Q: The target has a phenylalanine standing out from one of its helices, with a tyrosine and a valine close by. What is this protein, and what is set against it?

A: It is a hemerythrin-like domain-containing protein from the Bacteroidota/Chlorobiota group, and the binder is a nanobody. All the structures and outcomes here are computed by a model, and none is measured.

Q: These are the starting sequences, each numbered straight along its chain without any antibody scheme.

Target: MNNKIKMEEKKVLIRWNSTYELGIKEVDEQHMKLVDIINDFYNAFATAQAHEKIGGIIGELVNYTVFHFTAEEEIFSNSNYPDTDEHKKTHKQFVDELKRYHQEVKDGNMTTTYDLMTFLRDWLLKHIMGTDRTYLPYVNA

Nanobody: QVQLVESGGGLVQVGGSLRLSCVVSGSISSNSIMGWYRQAPGKRREMVADIFNGRYKAYAGSVKGRFTISRDNAKKTSYLQMNNVKPEDTGVYYCRLISFDEYWGQGTQVTVSS

Here is the predicted structure of the unmutated complex.
């Protein structure tokens, strides 16, 4: 397989960029995996996959997000990071909203999936590029 | 009906090793999180280790390099290998499962003695 079989319809919702890296290896790897799952969701929607398939990907995203936030909170909660409680609140709000969308897709309601894609892109990039950077001065990578 | 049963707790000398097991009854998803938490007297229950789908692992800083979480999906079992234990590792260790719902085991006591 070579240039003639180029995947011209492979668009990504979030294109990973090395400027997104925080410098904490496990966090950066987990952020890359989050982006991968989000892009899988986008591609499943863009290729008109069944709602059960899309719901499965969103379910994976919910659980991986919980795993990631638990790991990240462990890193900054054991430091002198002053915004620990507010940061955890933003994590909980994201998980709660993602669970709401997950339930709608499980129920066969696909009308909100465009809103979910916008929510995911906007939230994740703001979080990685802004909120997560605020704990870096308080932790040792 | 999902139930979690921990085993393998007990008395262990400082610097020693212990392996905890958690067996899940019922169905589990490959996308579930299995984990271990612990609680010492008078303290909050704290995360020790999590494993997602058998590949992705996270550890509390206090146990990193000493403890290893693993998972056998065929046996529906998670394991916590505790090496080079310290007095501060003493506590009740709880197995946790997150799938669609959150489930906890009853706990198993680990006591580190000098």
């Amino acid at each position: 397989m070579n240039n003639k079989i180029k995947m011209e319809e492979k668009k990504v919702l979030i294109r990973w960029n090395s400027t997104y890296e925080l410098g904490i290896k496990e966090v950066d790897e987990q952020h890359m995996k989050l982006v991968d799952i989000i892009n899988d969701f986008y591609n499943a929607f863009a290729t008109a996959q069944a709602h059960e398939k899309i719901g499965g990907i969103i379910g994976e995203l919910v659980n991986y997000t919980v795993f990631h936030f638990t790991a990240e909170e462990e890193i900054f909660s054991n430091s002198n990071y002053p915004d620990t409680d507010e940061h955890k609140k933003t994590h909980k709000q994201f998980v709660d909203e993602l669970k709401r969308y997950h339930q709608e897709v499980k129920d066969g309601n696909m009308t909100t999936t465009y809103d979910l894609m916008t929510f995911l892109r906007d939230w994740l990039l703001k979080h990685i590029m802004g909120t997560d950077r605020t704990y870096l001065p308080y932790v040792n990578a | 009906q999902v139930q979690l049963v921990e085993s393998g707790g007990g008395l262990v000398q400082v610097g020693g090793s212990l392996r905890l097991s958690c067996v899940v009854s019922g169905s589990i998803s490959s996308n579930s999180i299995m984990g271990w938490y612990r609680q010492a007297p008078g303290k909050r229950r704290e995360m020790v280790a999590d494993i997602f789908n058998g590949r992705y692992k996270a550890y509390a800083g206090s146990v990193k390099g000493r403890f290893t979480i693993s998972r056998d999906n065929a046996k529906k079992t998670s394991y916590l290998q505790m090496n080079n234990v310290k007095p501060e590792d003493t506590g009740v260790y709880y197995c946790r499962l997150i799938s669609f719902d959150e489930y906890w085991g009853q706990g198993t006591q680990v006591t580190v003695s000098s």

How do they meet?

A: That phenylalanine is the target's Phe67, surrounded by the binder's Ile33, Asp50, Phe52, Tyr56 and Ala58. The binder's Asn31 makes a backbone hydrogen bond to the target's Asn63, and its framework Lys64 forms a salt bridge with the target's Glu26. Each variant is compared with the incumbent, the best design so far.

Q: What does Ser32→Asn do in the binder's CDR1?

A: It is predicted to be deleterious. Serine only grazes the target's Asn63, and asparagine does no more. The contacts don't explain the loss, though the loop may prefer a small side chain here.

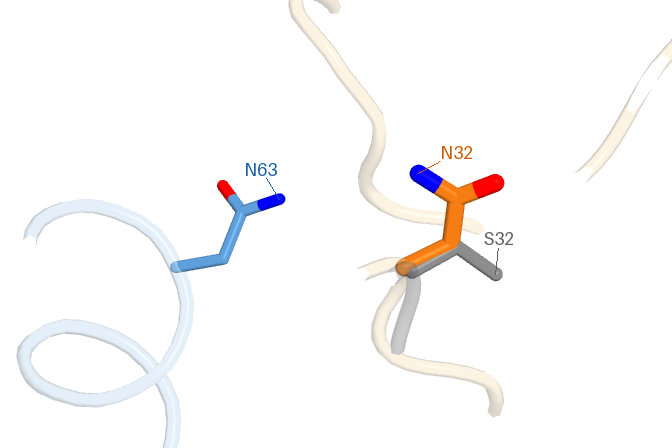
Ser32→Asn beside the target's Asn63, with the old side chain gray, the new one orange and target residues blue. Only one of the repeated predictions is pictured each time, with dashes for its possible hydrogen bonds; the text counts only contacts that most of the models share.

Q: And Ser32→Arg, at the same position?

A: The calculation strongly disfavors it. The serine's light touch on the target's Asn63 gives way to a complex that the model cannot place reliably. Both replacements are larger than serine, which suggests that room is limited.

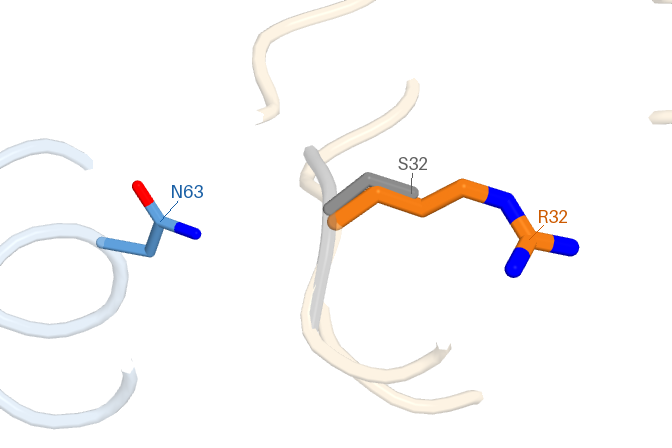
Ser32→Arg, shown with the target's Asn63.

Q: How does Tyr59→Lys fare in CDR2?

A: This swap is predicted to be highly deleterious. The tyrosine scarcely reaches the target's Glu74, and although lysine could in principle pair with that acid, no dependable binding arrangement emerges. Perhaps the ring supports the nanobody's own structure.

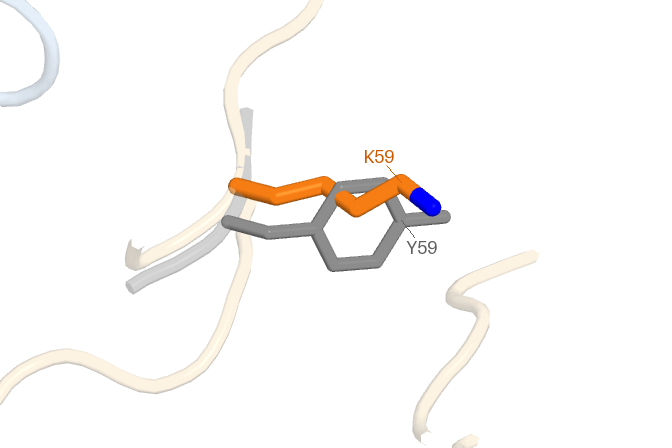
Tyr59→Lys laid onto the earlier design's pose, with no target residue near enough to draw.

Q: What about Asn31→Asp in CDR1?

A: It is heavily disfavored by the calculation. Aspartate still rests against the target's Glu60 and keeps the backbone hydrogen bond to Asn63, but it brings a negative charge close to that glutamate. With the shape almost unchanged, repulsion is the likely cause.

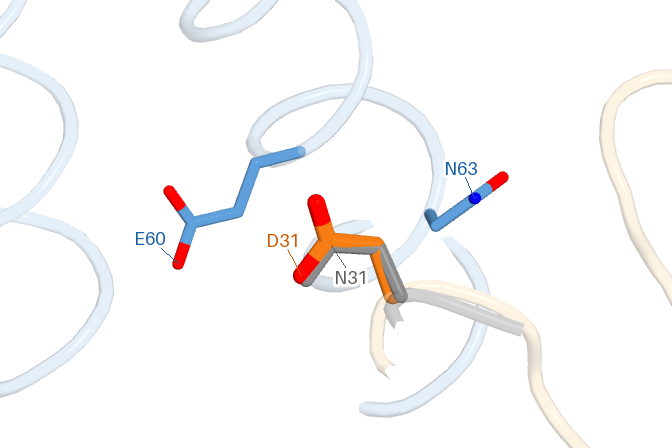
Asn31→Asp with the target's Glu60 and Asn63.

Q: In CDR3, what comes of Ile98→Glu?

A: The predicted effect is severely deleterious. Isoleucine brushes the target's Asn63 and Val66, whereas glutamate presses against Val66. The binder's Phe100 also gains contact with the target's Gly59, Val62 and His102. Those gains apparently cannot pay for holding a charged group, which prefers water, against a hydrophobic valine.

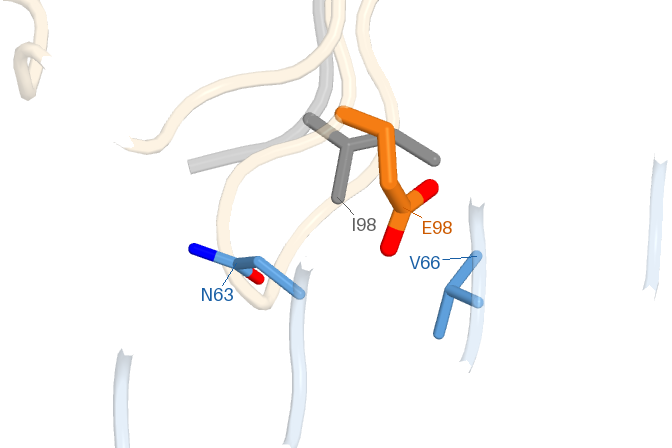
Ile98→Glu with the target's Asn63 and Val66.

Q: And Ser99→Asp, one position along?

A: The calculation favors it, and this variant becomes the incumbent. Serine hardly meets the target's Asn63, but aspartate forms a hydrogen bond with it, a natural pairing of carboxylate and amide. The binder's Phe100 also settles against the target's Gly59 and His102 and gains a backbone hydrogen bond to Asn63. The new bonds plausibly anchor the loop.

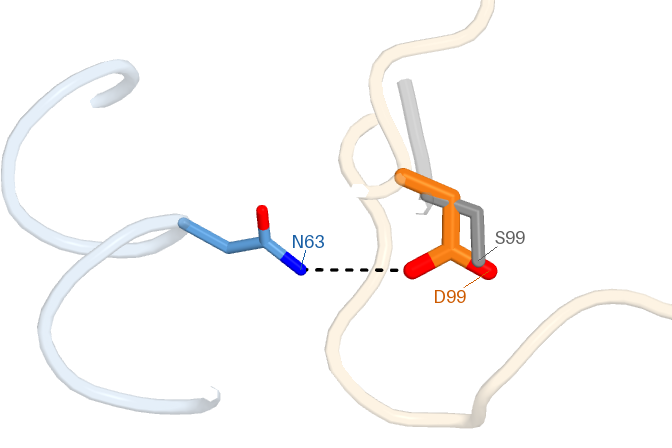
Ser99→Asp beside the target's Asn63.

Q: With Asp99 in the binder, what does Tyr56→Phe do?

A: It is predicted to be neutral, so the incumbent stays. Either ring lies against the target's Lys33, Tyr64 and Phe67. The swap removes only the hydroxyl, which seems to add little to this CDR2 contact.

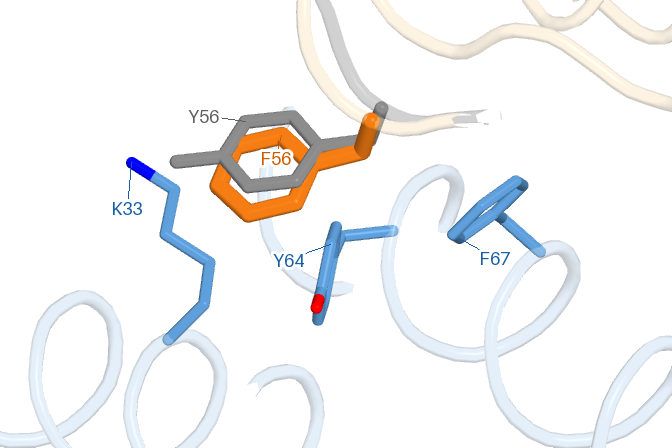
Tyr56→Phe among the target's Lys33, Tyr64 and Phe67.

Q: What happens with Phe100→Gly in CDR3?

A: This variant is disfavored by the calculation. Phenylalanine covers the target's Gly59, Val62 and His102, with backbone hydrogen bonds to the target's Asn63 and Lys99. Glycine keeps only the bond to Asn63. The binder's Asp99 loses its hydrogen bond too, while its Ala60 gains contact with the target's Glu74. The ring probably both buries surface and steadies a loop that glycine leaves flexible.

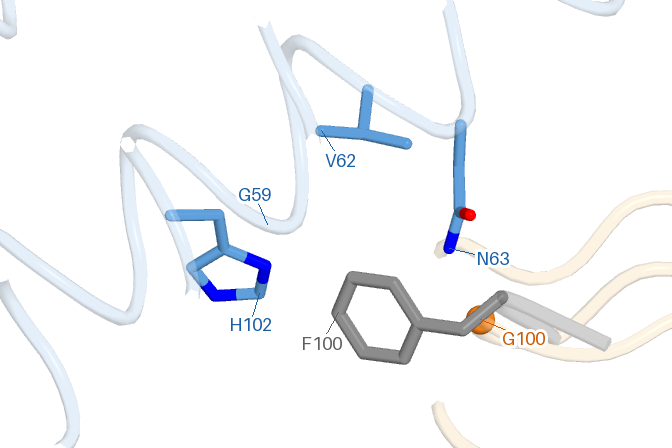
Phe100→Gly with the target's Gly59, Val62, Asn63 and His102.

Q: How about Arg96→Glu, at the base of CDR3?

A: Reversing this charge is predicted to be very deleterious. Arginine makes only glancing contact with the target's Thr70, yet with glutamate the model finds no trustworthy pose. So slight a contact doesn't account for so large an effect.

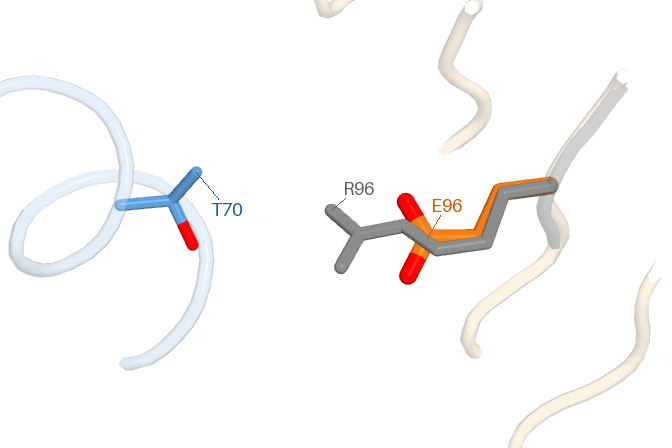
Arg96→Glu laid onto the earlier design's pose, with the target's Thr70.

Q: What does Ala58→Met do in CDR2?

A: The calculation disfavors it by a wide margin. Alanine sits against the target's Phe67 and Ala71, and methionine keeps these and reaches Thr70. The binder's Phe100 gains contact with the target's Lys99, but its Asp99 loses the hydrogen bond to Asn63. The longer side chain may wedge into a snug spot and shift the rest of the interface.

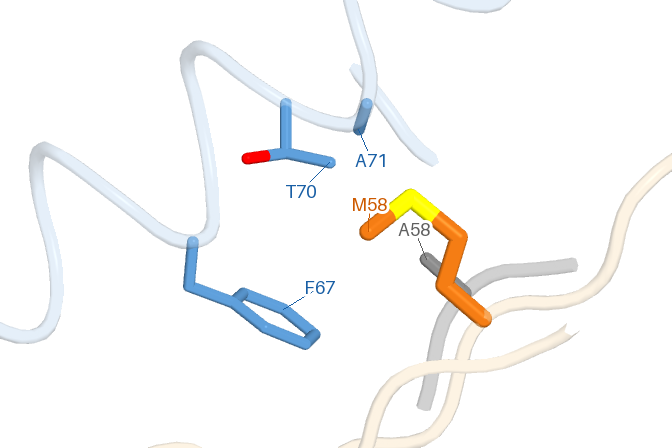
Ala58→Met against the target's Phe67, Thr70 and Ala71.

Q: How does Asn31→Asp fare now that the binder carries Asp99?

A: It is again predicted to be deleterious, though less severely. The packing against the target's Glu60 and the backbone bond to Asn63 survive, and the two acids are once more close together. Seeing the penalty in both backgrounds strengthens the case for repulsion.

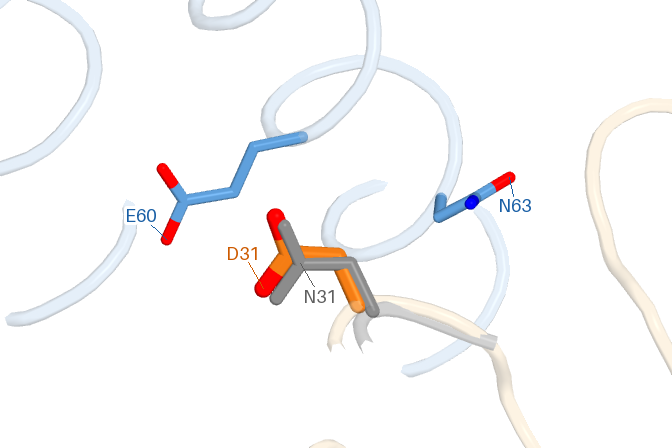
Asn31→Asp in the Asp99 background, with the target's Glu60 and Asn63.

Q: And Ile98→Phe in CDR3?

A: This swap is predicted to be beneficial and joins Asp99 in the incumbent. Where isoleucine only skims the target's Asn63 and Val66, the ring lies against both and reaches Val62. The binder's Phe100 gains packing on the target's Lys99, and its Asp101 forms a salt bridge with that lysine. In exchange, the binder's Met47 leaves the target's Glu74, and Phe100 leaves Gly59. Taken with the glutamate variant, this suggests that the valines suit a broad, nonpolar partner.

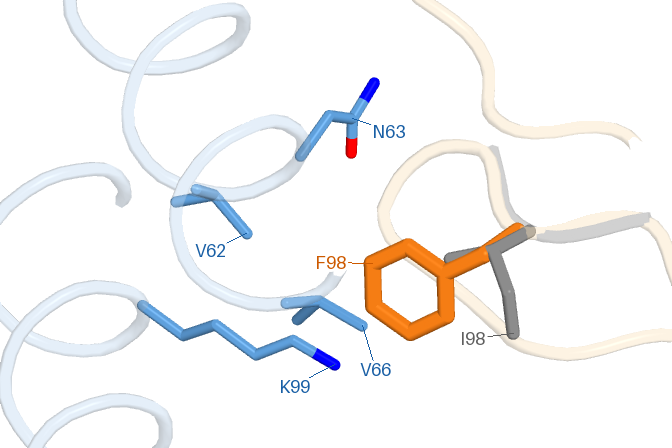
Ile98→Phe with the target's Val62, Asn63, Val66 and Lys99.

Q: What does the binder's Glu102→Asp change?

A: The calculation finds it about neutral, and the incumbent keeps glutamate. Neither acid has lasting contact with the target. Elsewhere, the binder's Met47 regains the target's Glu74 and Phe100 regains Gly59, while Phe100's packing and Asp101's salt bridge with the target's Lys99 disappear. These sets of contacts may be roughly interchangeable.

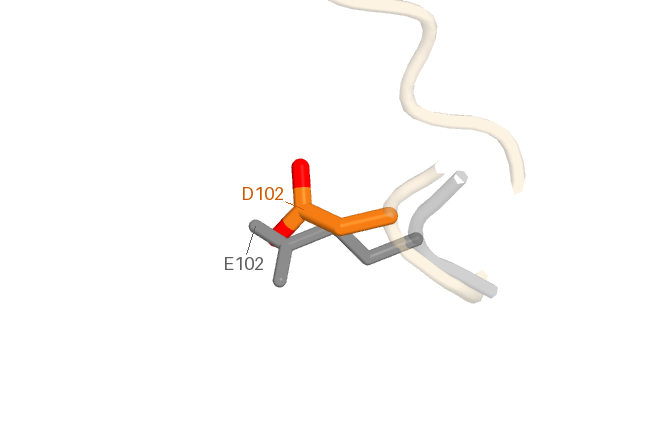
Glu102→Asp, with no target residue close enough to draw.

Q: What about Arg96→Tyr?

A: It is sharply disfavored by the calculation. Arginine lightly touches the target's Val66 and Thr70, and tyrosine grazes only Val66. Again the contacts explain little. Since both an acid and an aromatic fare badly, arginine may supply a useful positive charge or help hold CDR3 in shape.

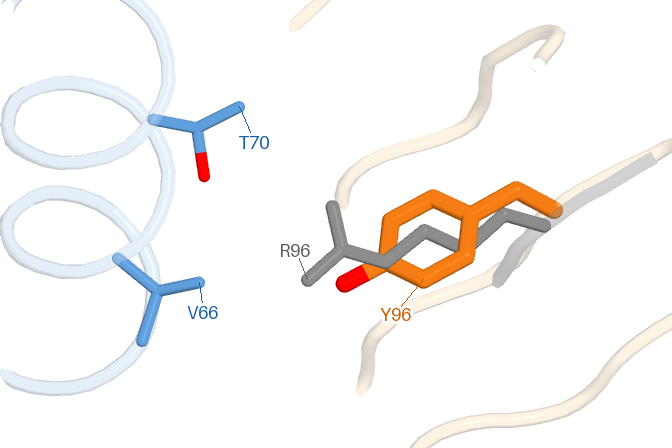
Arg96→Tyr near the target's Val66 and Thr70.

Q: And Phe52→Trp in CDR2?

A: The predicted effect is essentially neutral, so phenylalanine stays. Both rings pack against the target's Tyr64 and Phe67, and tryptophan trades Asn63 for Lys33 and Glu60. There seems to be room for the larger ring, but no clear reward for it.

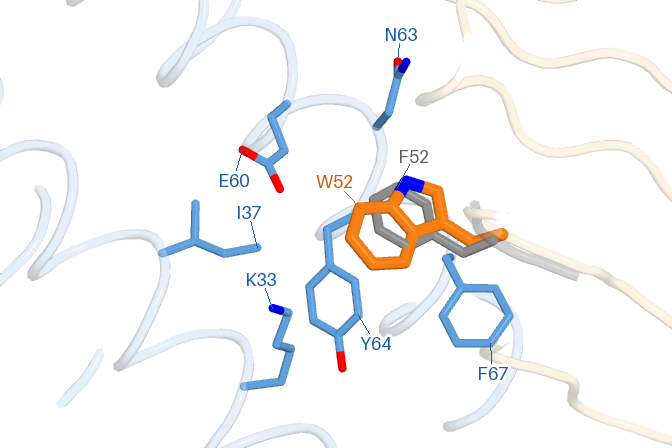
Phe52→Trp with the target's Lys33, Ile37, Glu60, Asn63, Tyr64 and Phe67.

Q: Which design comes out best overall?

A: The one carrying Ser99→Asp and Ile98→Phe. The calculation strongly favors it over the start and models its interface with confidence.

Its sequence is: QVQLVESGGGLVQVGGSLRLSCVVSGSISSNSIMGWYRQAPGKRREMVADIFNGRYKAYAGSVKGRFTISRDNAKKTSYLQMNNVKPEDTGVYYCRLFDFDEYWGQGTQVTVSS

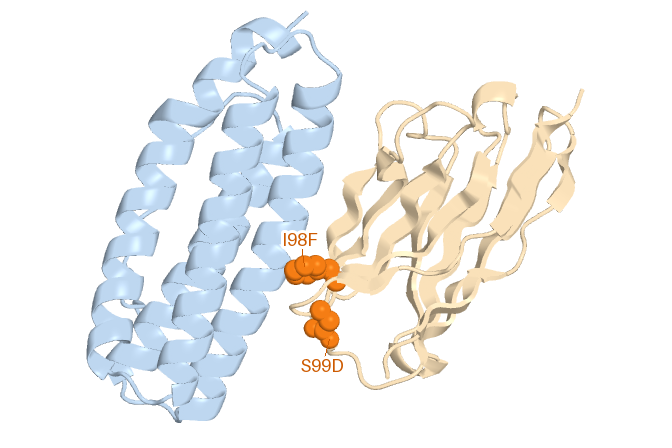
The whole final complex, with the target pale blue, the binder pale orange and the side chains that differ from the start as orange spheres.

Q: What does this target want from a binder?

A: The predictions favor enclosing the target's Phe67 and neighboring Tyr64, with aromatic rings at binder positions 52 and 56, where the exact ring matters little, and a small side chain at 58. In CDR3 they favor phenylalanine at 98 over the target's Val62 and Val66, aspartate at 99 to hydrogen-bond with Asn63, and a ring at 100 against Val62 and His102. Salt bridges from the binder's Lys64 to the target's Glu26 and from Asp101 to the target's Lys99 complete the modelled interface, though neither is tested directly.

The predictions disfavor an acid at binder position 31 beside the target's Glu60, an acid at 98 against Val66, extra bulk at 32 or 58, and loss of the ring at 100. They also favor keeping the binder's Tyr59 and Arg96, which hardly touch the target yet are costly to replace in the variants tried.